Side-chain swaps in an antibody Fv against an HTH luxR-type domain-containing protein

The target, an HTH luxR-type domain-containing protein: MSSKTPHEHRQTRDIVLSDRERQYLGLVARGKHPSHVALITGADETEVKDTLERVRNRLGAANLLNAVSIALLRGLIEQDA

The starting Fv: VH: EVTLKESGPALVKPTQTLTLTCTFSGFSLSKIGIGVGWIRQPPGKALEWLANIDYDDDKDYNPSLKNRLTISKDTSKNQVVLTMTNMDPVDTATYYCARVRGFGFDVWGQGTMVTVSS VL: DIQMTQSPSSLSASVGDRVTITCLASEDDDVNVAWYQQKPGKAPKLLIYAIDALQSGVPSRFSGSGSGTDYTLTISSLQPEDFATYYCQQSSWTTWTFGGGTKVEIK

Structure prediction before any mutation:
Amino acid sequence: MSSKTPHEHRQTRDIVLSDRERQYLGLVARGKHPSHVALITGADETEVKDTLERVRNRLGAANLLNAVSIALLRGLIEQDA
Amino acid sequence: EVTLKESGPALVKPTQTLTLTCTFSGFSLSKIGIGVGWIRQPPGKALEWLANIDYDDDKDYNPSLKNRLTISKDTSKNQVVLTMTNMDPVDTATYYCARVRGFGFDVWGQGTMVTVSS
Amino acid sequence: DIQMTQSPSSLSASVGDRVTITCLASEDDDVNVAWYQQKPGKAPKLLIYAIDALQSGVPSRFSGSGSGTDYTLTISSLQPEDFATYYCQQSSWTTWTFGGGTKVEIK
């Protein structure tokens, strides 16, 4: 019972980003620091940072740039026309 | 199939400007997070990043070489161009272009050797 | 800007050995890390992206890990085709930097 948990397995398969999460992370992928994301979107900087931290945690990323790399390579924020 | 190929002179004299062209196929610079970078490697030495250009024309340069480098793209020709001014024998190296994807270089050209000598 | 100190600069190992290569970032800023293999006369090949994700076609004996300033590449059981030079590469907000490389040689 203790050797493996379904929880770890499900986390990798079921990540879905909200529109706001994709907007913020997409701007970071364009090189915008979170403070610049707040300026561009008109959002509160604390709200931007909190949102990005939650996304980082859900992706299992070590930091924000790592989160962007994961999201791009998994197609979570890549915008193909 | 993604490919990149470097072209330019094999021999450059000191003080001259080097112009290198990266011609690529199998991908487009119009997708978010996609770019092209340049990396060099002197014989027997480590890789050294030079510059990147991304899909929306954002450019990043190695700070120690920034005043000598210019990167540009021609999306209609699938080309990226690097210029490096005031070449010196220490700049002798193999120069690579590579696709930037996800903050790494996932496909590399074969490299082109540039020798700087008088 | 961030410097990457890669160690060791060279090592000798036998087929079947576990090999660990380390890169230390000079600052505790957000970085993303990739690892490359390069054989003599060839362009580098991406092995690991996003700190710990295997590139398609790379054997599972390669693994990456790390956070903060400390990043490692591990080869769990060295094979004859793994004798090569390995590079870490970080990306930060504006600057990309390679480590100095680790040459893995036959013992």

Binder residues are marked HC (heavy chain) or LC (light chain), and unmarked residues belong to the target. Numbering is sequential along each chain and follows no antibody scheme.

The site includes a helical stretch bearing Leu64, Leu65, Asn66, Ser69, Leu72 and Leu73, a patch from Val28 to Pro34, and the tail from Glu78 to Ala81. All structures and binding outcomes here are computational predictions, not measured in any experiment. Each variant is built on and compared with the working design, the best so far, which is initially the starting Fv.

1. Q: HC Ile32 rests against Glu78, HC Tyr55 hydrogen-bonds to Arg30, and the LC Ala50 backbone bonds to Asn66. What follows from HC Ile32Asp, HC Tyr55Phe and LC Ala50Asn?

A: The modelled interface deteriorates sharply, and no reliable pose emerges. Putting a charge in place of nonpolar packing may hurt, as may losing the tyrosine hydroxyl.

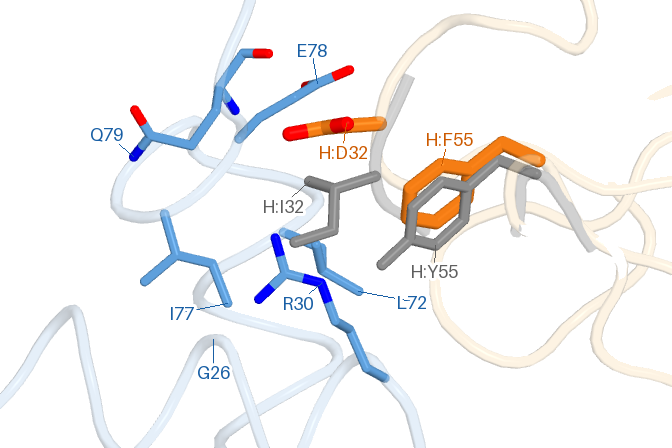
HC Ile32Asp and HC Tyr55Phe are laid onto the earlier pose, with old side chains gray, new ones orange, and target residues, including Arg30 and Glu78, blue. Here and below, any dashes link polar atoms that lie close in one sampled model; the text goes by what most predictions agree on, which may be fewer bonds.

2. Q: HC Gly33 grazes Leu72, and the LC Val31 backbone bonds to Asn63. How do HC Gly33Gln and LC Val31Trp fare?

A: Predicted binding is essentially unchanged, so neither is kept. In a different pose, HC Gln33 bonds to the Ala29 backbone and meets Arg30, while LC Trp31 covers Val28, Lys32, His33, Pro34, Leu64 and Leu65. That patch seems to attract aromatic rings.

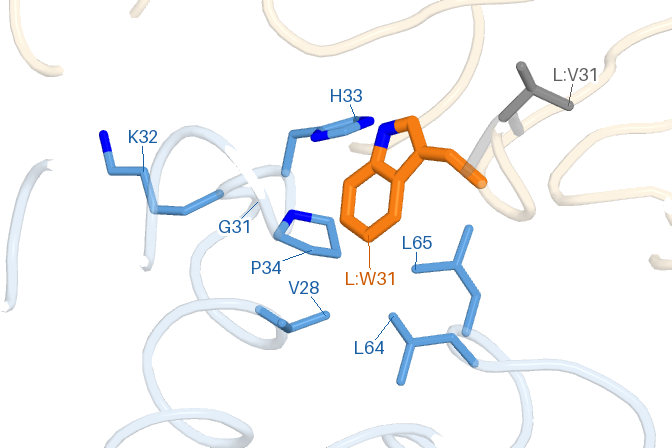
LC Val31Trp is shown near Val28, His33 and Leu65, with the old binder laid onto the new pose.

3. Q: HC Asp56 brushes Arg30, while LC Trp93 lies against Val28, His33, Pro34, Leu64 and Leu65. What do HC Asp56Trp and LC Trp93Gln do?

A: The pair is computed to be unfavorable. The pose is uncertain, but polar glutamine is plausibly a poor substitute for a broad ring on this largely nonpolar patch.

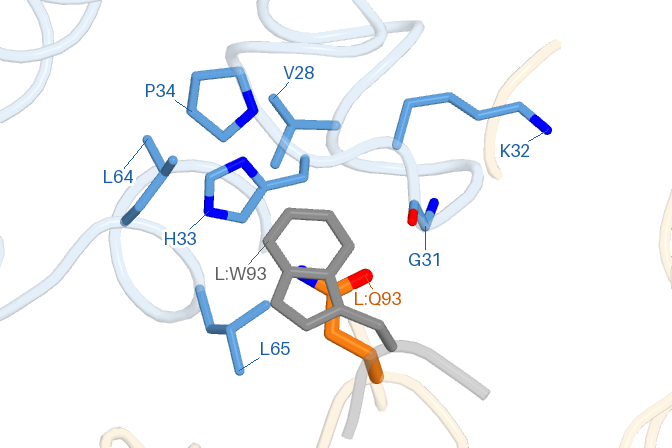
LC Trp93Gln is shown with Val28, His33, Pro34 and Leu65.

4. Q: HC Phe103, in CDR-H3, contacts Leu65, Val68 and Ser69, while LC Ala53 has no steady partner. What comes of HC Phe103Arg with LC Ala53Ile?

A: The modelled interface improves, and this becomes the working design. HC Arg103 retains Leu65 and Ser69, and LC Ile53 skims Ile70, Leu73 and Arg74. LC Asp30 gains a bond to the Leu64 backbone, but HC Lys31 loses its Asp80 salt bridge and LC Asn32 its Ser69 bond. These mixed changes do not clearly explain the gain.

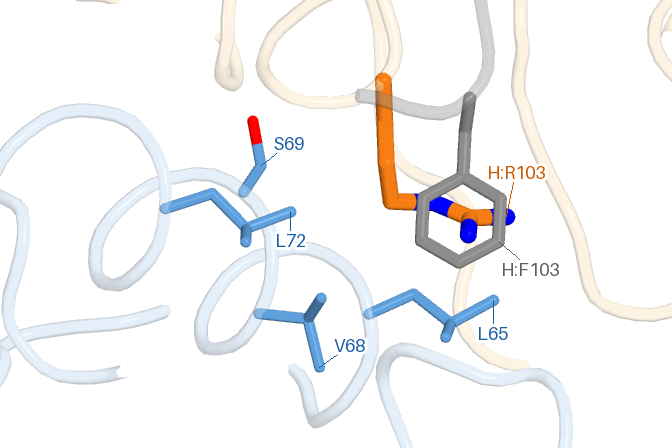
HC Phe103Arg is shown with Leu65, Val68 and Ser69.

5. Q: HC Ser30 makes no steady contact, while LC Asn32 touches Leu65 and bonds to Asn66. What is the effect of HC Ser30Asn and LC Asn32Glu?

A: The swaps are computed to be favorable and are carried forward. LC Glu32 bonds to both Asn66 and Ser69, and HC Asn30 grazes Ala81. HC Ile32 gains a backbone bond to Gln79, while HC Gly102 loses one to Ser69. Glutamate's longer reach may help it bridge the helix's polar side chains.

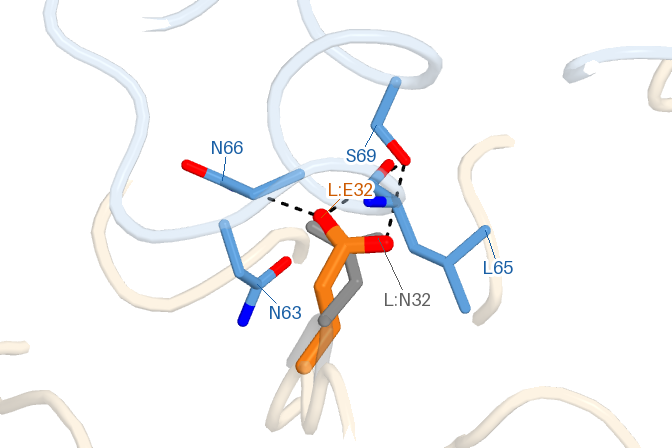
LC Asn32Glu is shown with Leu65, Asn66 and Ser69.

6. Q: HC Arg101 has no consistent partner, while LC Trp93 spans Val28, Gly31, Lys32, His33 and Leu65. What happens with HC Arg101Tyr and LC Trp93Phe?

A: The modelled interface deteriorates greatly. HC Tyr101 brushes Leu73, and LC Phe93 keeps the patch except for Lys32. Such modest contact changes leave the size of the drop unexplained.

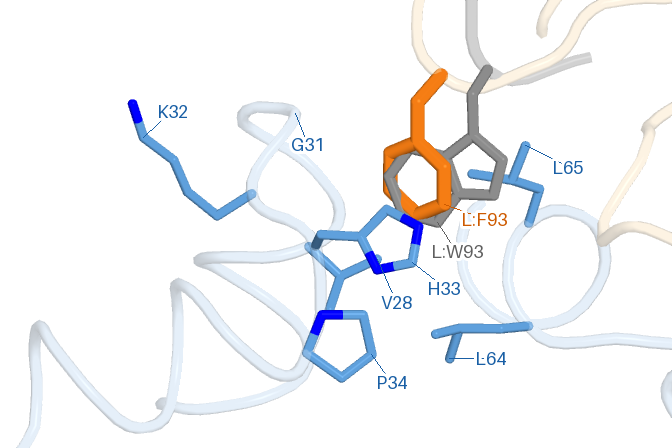
LC Trp93Phe is shown with Val28, Lys32, His33 and Leu65.

7. Q: LC Ile51 lightly touches Ala62 and Asn66, and LC Ser92 skims Leu65. How do LC Ile51Arg and LC Ser92Asp compare with them?

A: They are computed to be strongly unfavorable, with no dependable pose. Both may bring charges to the interface without opposite charges to meet them.

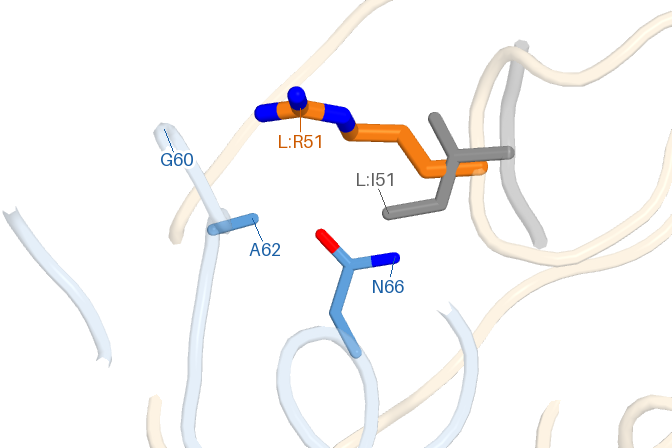
LC Ile51Arg is shown with Gly60, Ala62 and Asn66.

8. Q: HC Tyr55 now rests on Ala81, and HC Arg103 grazes Leu65 and Ser69. What do HC Tyr55Arg and HC Arg103Leu bring?

A: The modelled interface deteriorates markedly, and the binder cannot be placed with confidence. Losing the tyrosine ring or the reach of HC Arg103 could be responsible.

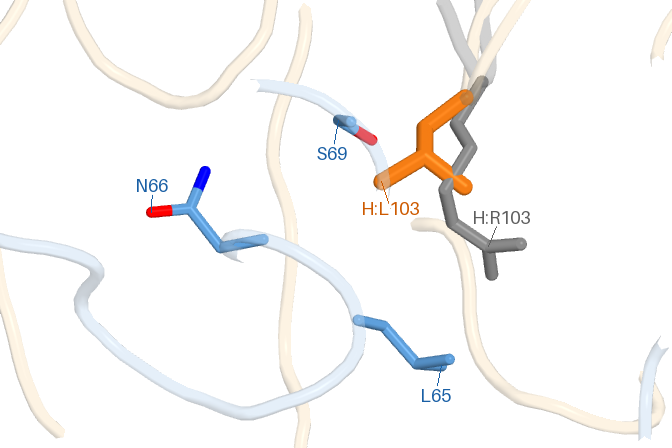
HC Arg103Leu is laid onto the earlier pose beside Leu65, Asn66 and Ser69.

9. Q: HC Arg103 sits lightly on Leu65 and Ser69, and LC Trp93 covers the Val28 patch. What results from HC Arg103Phe with LC Trp93Phe?

A: This combination is computed to be highly unfavorable and yields no trustworthy pose. It shares LC Trp93Phe with variant 6, but neither variant isolates that swap.

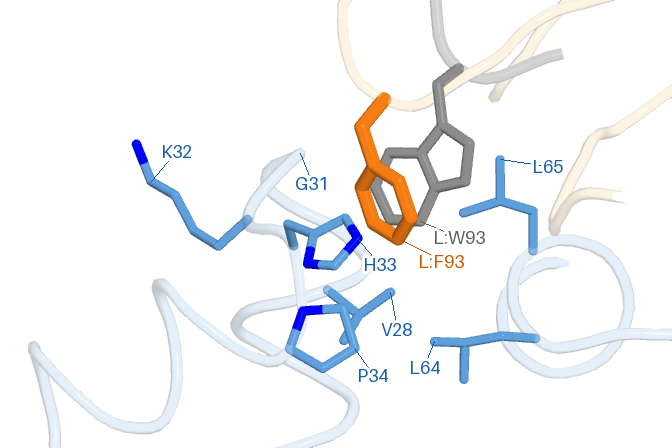
LC Trp93Phe is shown with Val28, His33, Pro34 and Leu65.

10. Q: HC Asn30 brushes Ala81, HC Ile32 contacts Ala29, Arg30, Leu72 and Gln79, and framework residue LC Tyr49 grazes Leu73. What about HC Asn30Gln, HC Ile32Arg and LC Tyr49Leu?

A: The modelled interface deteriorates severely, leaving the pose unresolved. Together with variant 1, this suggests that charge of either sign suits HC position 32 poorly, though other swaps accompany both.

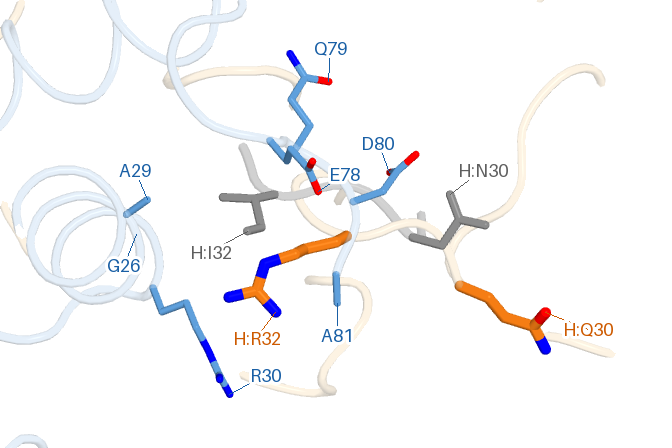
HC Ile32Arg and HC Asn30Gln are shown with Arg30, Gln79 and Ala81.

11. Q: LC Tyr49 just reaches Leu73, and the LC Ala50 backbone bonds to Asn66. How do LC Tyr49Ile and LC Ala50Leu fare?

A: The result is computed to be very unfavorable, with no settled pose. Leucine may be too bulky where the binder's backbone approaches the helix, and removing the tyrosine may add to the cost.

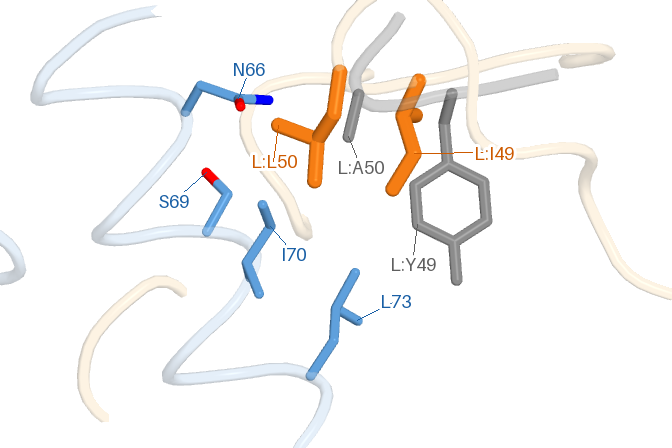
LC Ala50Leu and LC Tyr49Ile are shown with Asn66, Ile70 and Leu73.

12. Q: LC Tyr49 skims Leu73, as LC Ile51 does Ala62 and Asn66. What follows from LC Tyr49Asn and LC Ile51Phe?

A: The modelled interface deteriorates. LC Asn49 and LC Phe51 sit more firmly against Leu73 and Asn66, respectively, and HC Asp56 forms a salt bridge with Arg30. However, HC Ile32 loses its Arg30 and Leu72 packing and a bond to Gln79, which may outweigh those gains.

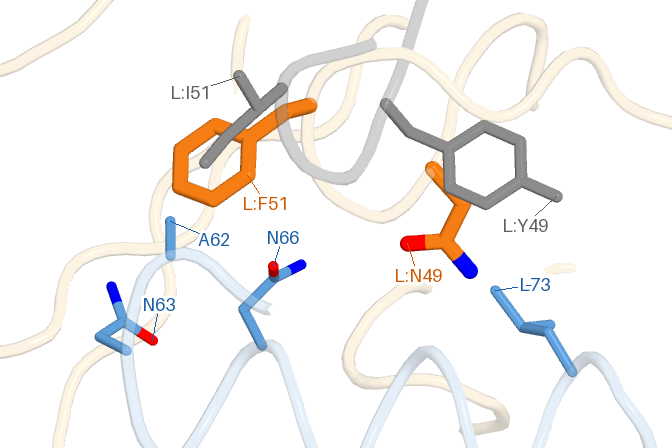
LC Ile51Phe and LC Tyr49Asn are shown with Ala62, Asn66 and Leu73.

13. Q: LC Asp30 bonds to the Leu64 backbone, LC Glu32 bonds to Asn66 and Ser69, and LC Tyr49 brushes Leu73. What do LC Asp30Tyr, LC Glu32Arg and LC Tyr49Phe do?

A: Together they are computed to be strongly unfavorable, and no credible pose results. Replacing the CDR-L1 carboxylates with larger groups probably disrupts their hydrogen bonds to the helix.

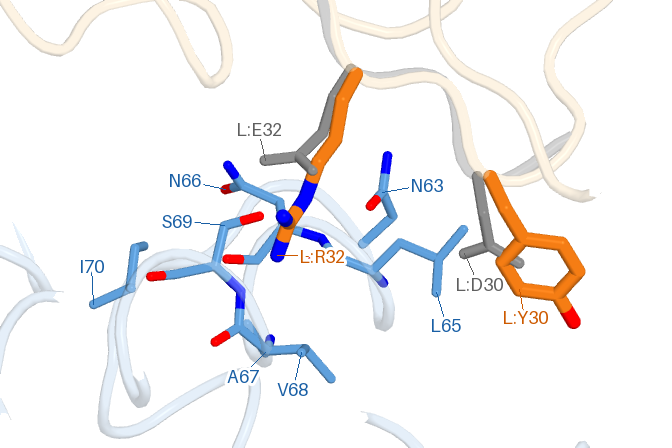
LC Glu32Arg and LC Asp30Tyr are laid onto the earlier pose near Asn63, Asn66 and Ser69.

14. Q: LC Asp30 contacts Asn63 and Leu65 besides bonding to the Leu64 backbone, and LC Ser92 grazes Leu65. What happens with LC Asp30Met and LC Ser92Met?

A: The modelled interface deteriorates steeply. In an altered pose, LC Met30 meets Lys49, Leu52 and Leu64, while LC Met92 touches Pro34 and Leu64 and bonds through its backbone to His33. This packing apparently cannot replace the aspartate's polar anchor.

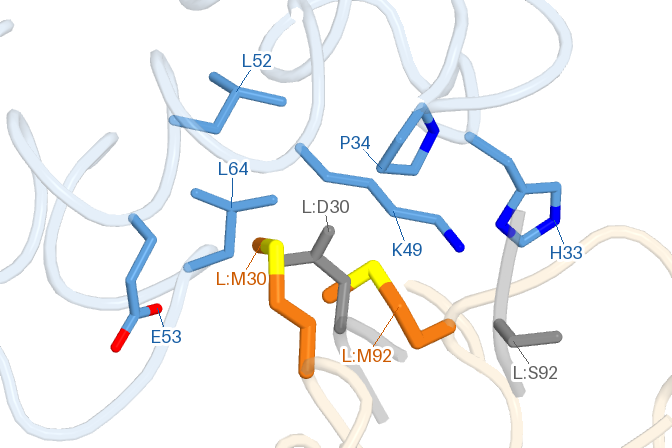
LC Asp30Met and LC Ser92Met are shown near His33, Leu52 and Leu64, with the old binder laid onto the new pose.

15. Q: HC Gly33 skims Leu72, HC Gly102 brushes Ser69, and the LC Val31 backbone bonds to Asn63. What comes of HC Gly33Trp, HC Gly102Leu and LC Val31Arg?

A: The set is computed to be favorable and enters the working design. HC Trp33 bonds to the Ala29 backbone and covers Leu65, Val68, Ser69 and Leu72, while HC Leu102 meets Leu72 and Leu73. LC Arg31 keeps the backbone bond, and LC Asp52 gains a salt bridge with Arg10. Filling the space beside the glycines likely buries more of the nonpolar helix face.

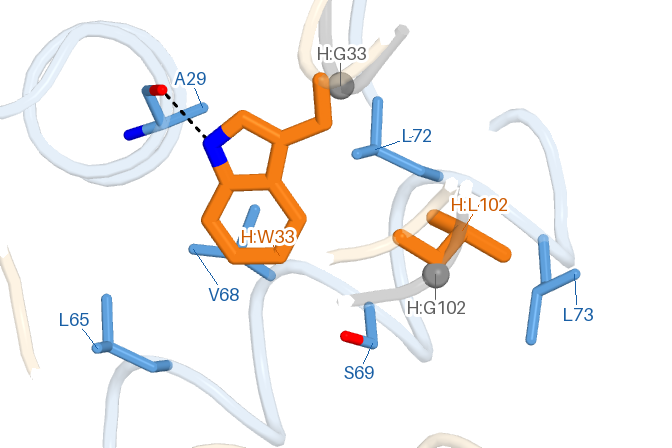
HC Gly33Trp and HC Gly102Leu are shown with Ala29, Leu72 and Leu73.

16. Q: The LC Arg31 backbone bonds to Asn63, and LC Trp93 covers Val28, Gly31, Lys32, His33, Leu64 and Leu65. What is the effect of LC Arg31His and LC Trp93Val?

A: The modelled interface deteriorates greatly. LC His31 preserves the bond, but LC Val93 only grazes Leu65, and LC Asp30 loses its Leu64 bond. Valine is probably too small to span the patch.

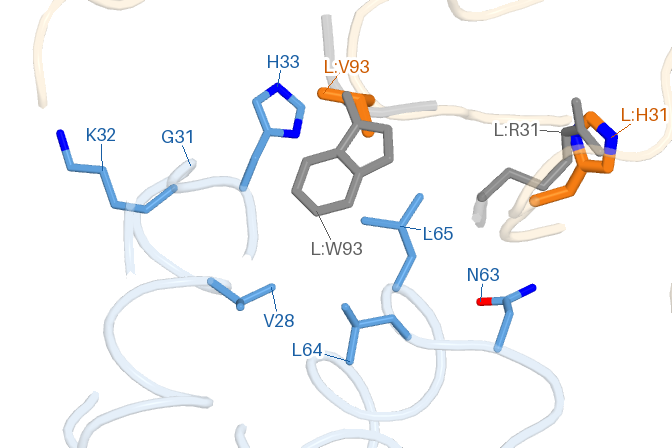
LC Trp93Val and LC Arg31His are shown with Val28, His33, Asn63 and Leu65.

17. Q: HC Arg101 lightly touches Leu73, and LC Trp93 lies across the Val28 patch. How do HC Arg101Phe and LC Trp93Phe fare?

A: The modelled interface improves, and both are kept. LC Phe93 contacts Val28, Gly31, Lys32, His33, Pro34 and Leu65, HC Phe101 has no steady partner, and the Arg10 salt bridge disappears. The contacts offer no clear reason for the gain. Given variants 6 and 9, the value of LC Phe93 seems to depend on the other residues present.

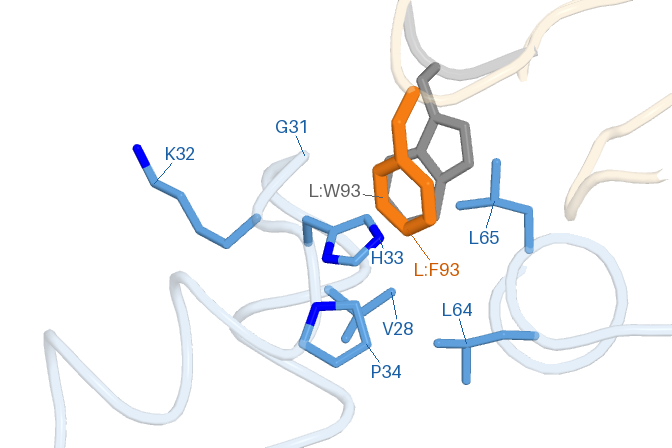
LC Trp93Phe is shown with Val28, Gly31, His33 and Pro34.

18. Q: LC Ser92 brushes Leu65, and LC Phe93 covers Val28, Gly31 through Pro34, and Leu65. What do LC Ser92Ile and LC Phe93Tyr bring?

A: They are computed to be highly unfavorable. LC Ile92 still only skims Leu65, and LC Tyr93 retains just His33 and Leu65. The added hydroxyl or the bulkier neighbor may displace the ring.

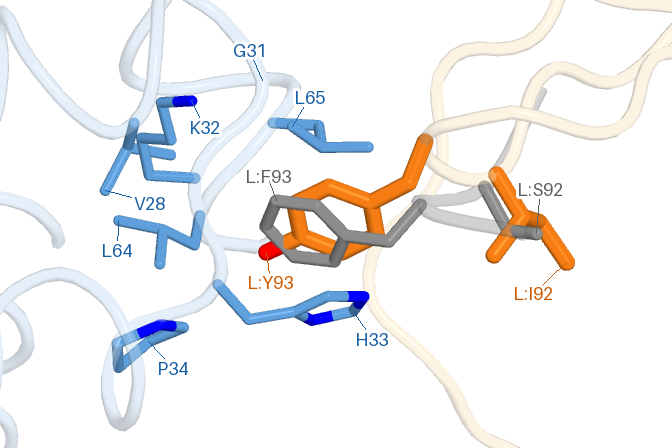
LC Phe93Tyr and LC Ser92Ile are shown with Val28, His33 and Leu65.

Variant 17 is the best overall, with predicted binding far better than that of the starting Fv. Its HC carries Ser30Asn, Gly33Trp, Arg101Phe, Gly102Leu and Phe103Arg, and its LC carries Val31Arg, Asn32Glu, Ala53Ile and Trp93Phe.

Its sequence: VH: EVTLKESGPALVKPTQTLTLTCTFSGFSLNKIWIGVGWIRQPPGKALEWLANIDYDDDKDYNPSLKNRLTISKDTSKNQVVLTMTNMDPVDTATYYCARVFLRGFDVWGQGTMVTVSS VL: DIQMTQSPSSLSASVGDRVTITCLASEDDDREVAWYQQKPGKAPKLLIYAIDILQSGVPSRFSGSGSGTDYTLTISSLQPEDFATYYCQQSSFTTWTFGGGTKVEIK

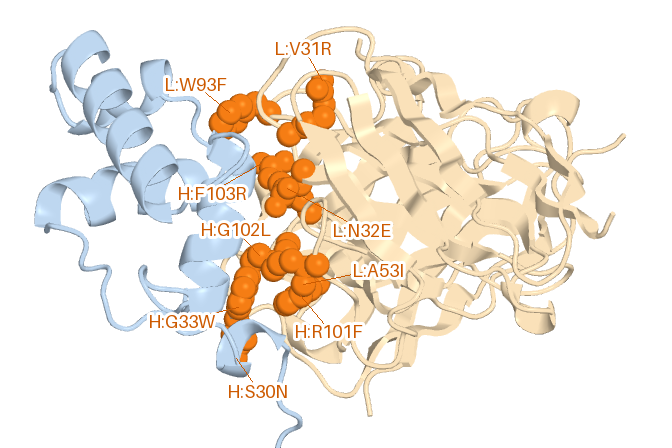
The whole final complex is shown with the target pale blue, the binder pale orange, and side chains that differ from the start as orange spheres.

In this confidently modelled interface, nonpolar packing is flanked by hydrogen bonds. Because the swaps come in groups, preferences at single positions remain inferences. Along the helix, the predictions favor large nonpolar side chains, HC Trp33 and HC Leu102, over Leu72 and Leu73, with the long HC Arg103 against Leu65. They also favor carboxylates at LC 30 and LC 32 for bonding to the Leu64 backbone, Asn66 and Ser69. The Val28 patch appears to need an aromatic ring at LC 93, either tryptophan or, in the final setting, phenylalanine.

Toward the tail, the predictions favor nonpolar HC Ile32 against Arg30, Leu72 and Gln79, accompanied by HC Lys31 pairing with Asp80 and HC Tyr55 bonding to Arg30. They support keeping LC Tyr49 and a small LC Ala50, whose backbone meets Asn66. They argue against charge at HC 32, LC 51 or LC 92, loss of the CDR-L1 carboxylates, and a small or polar side chain at LC 93.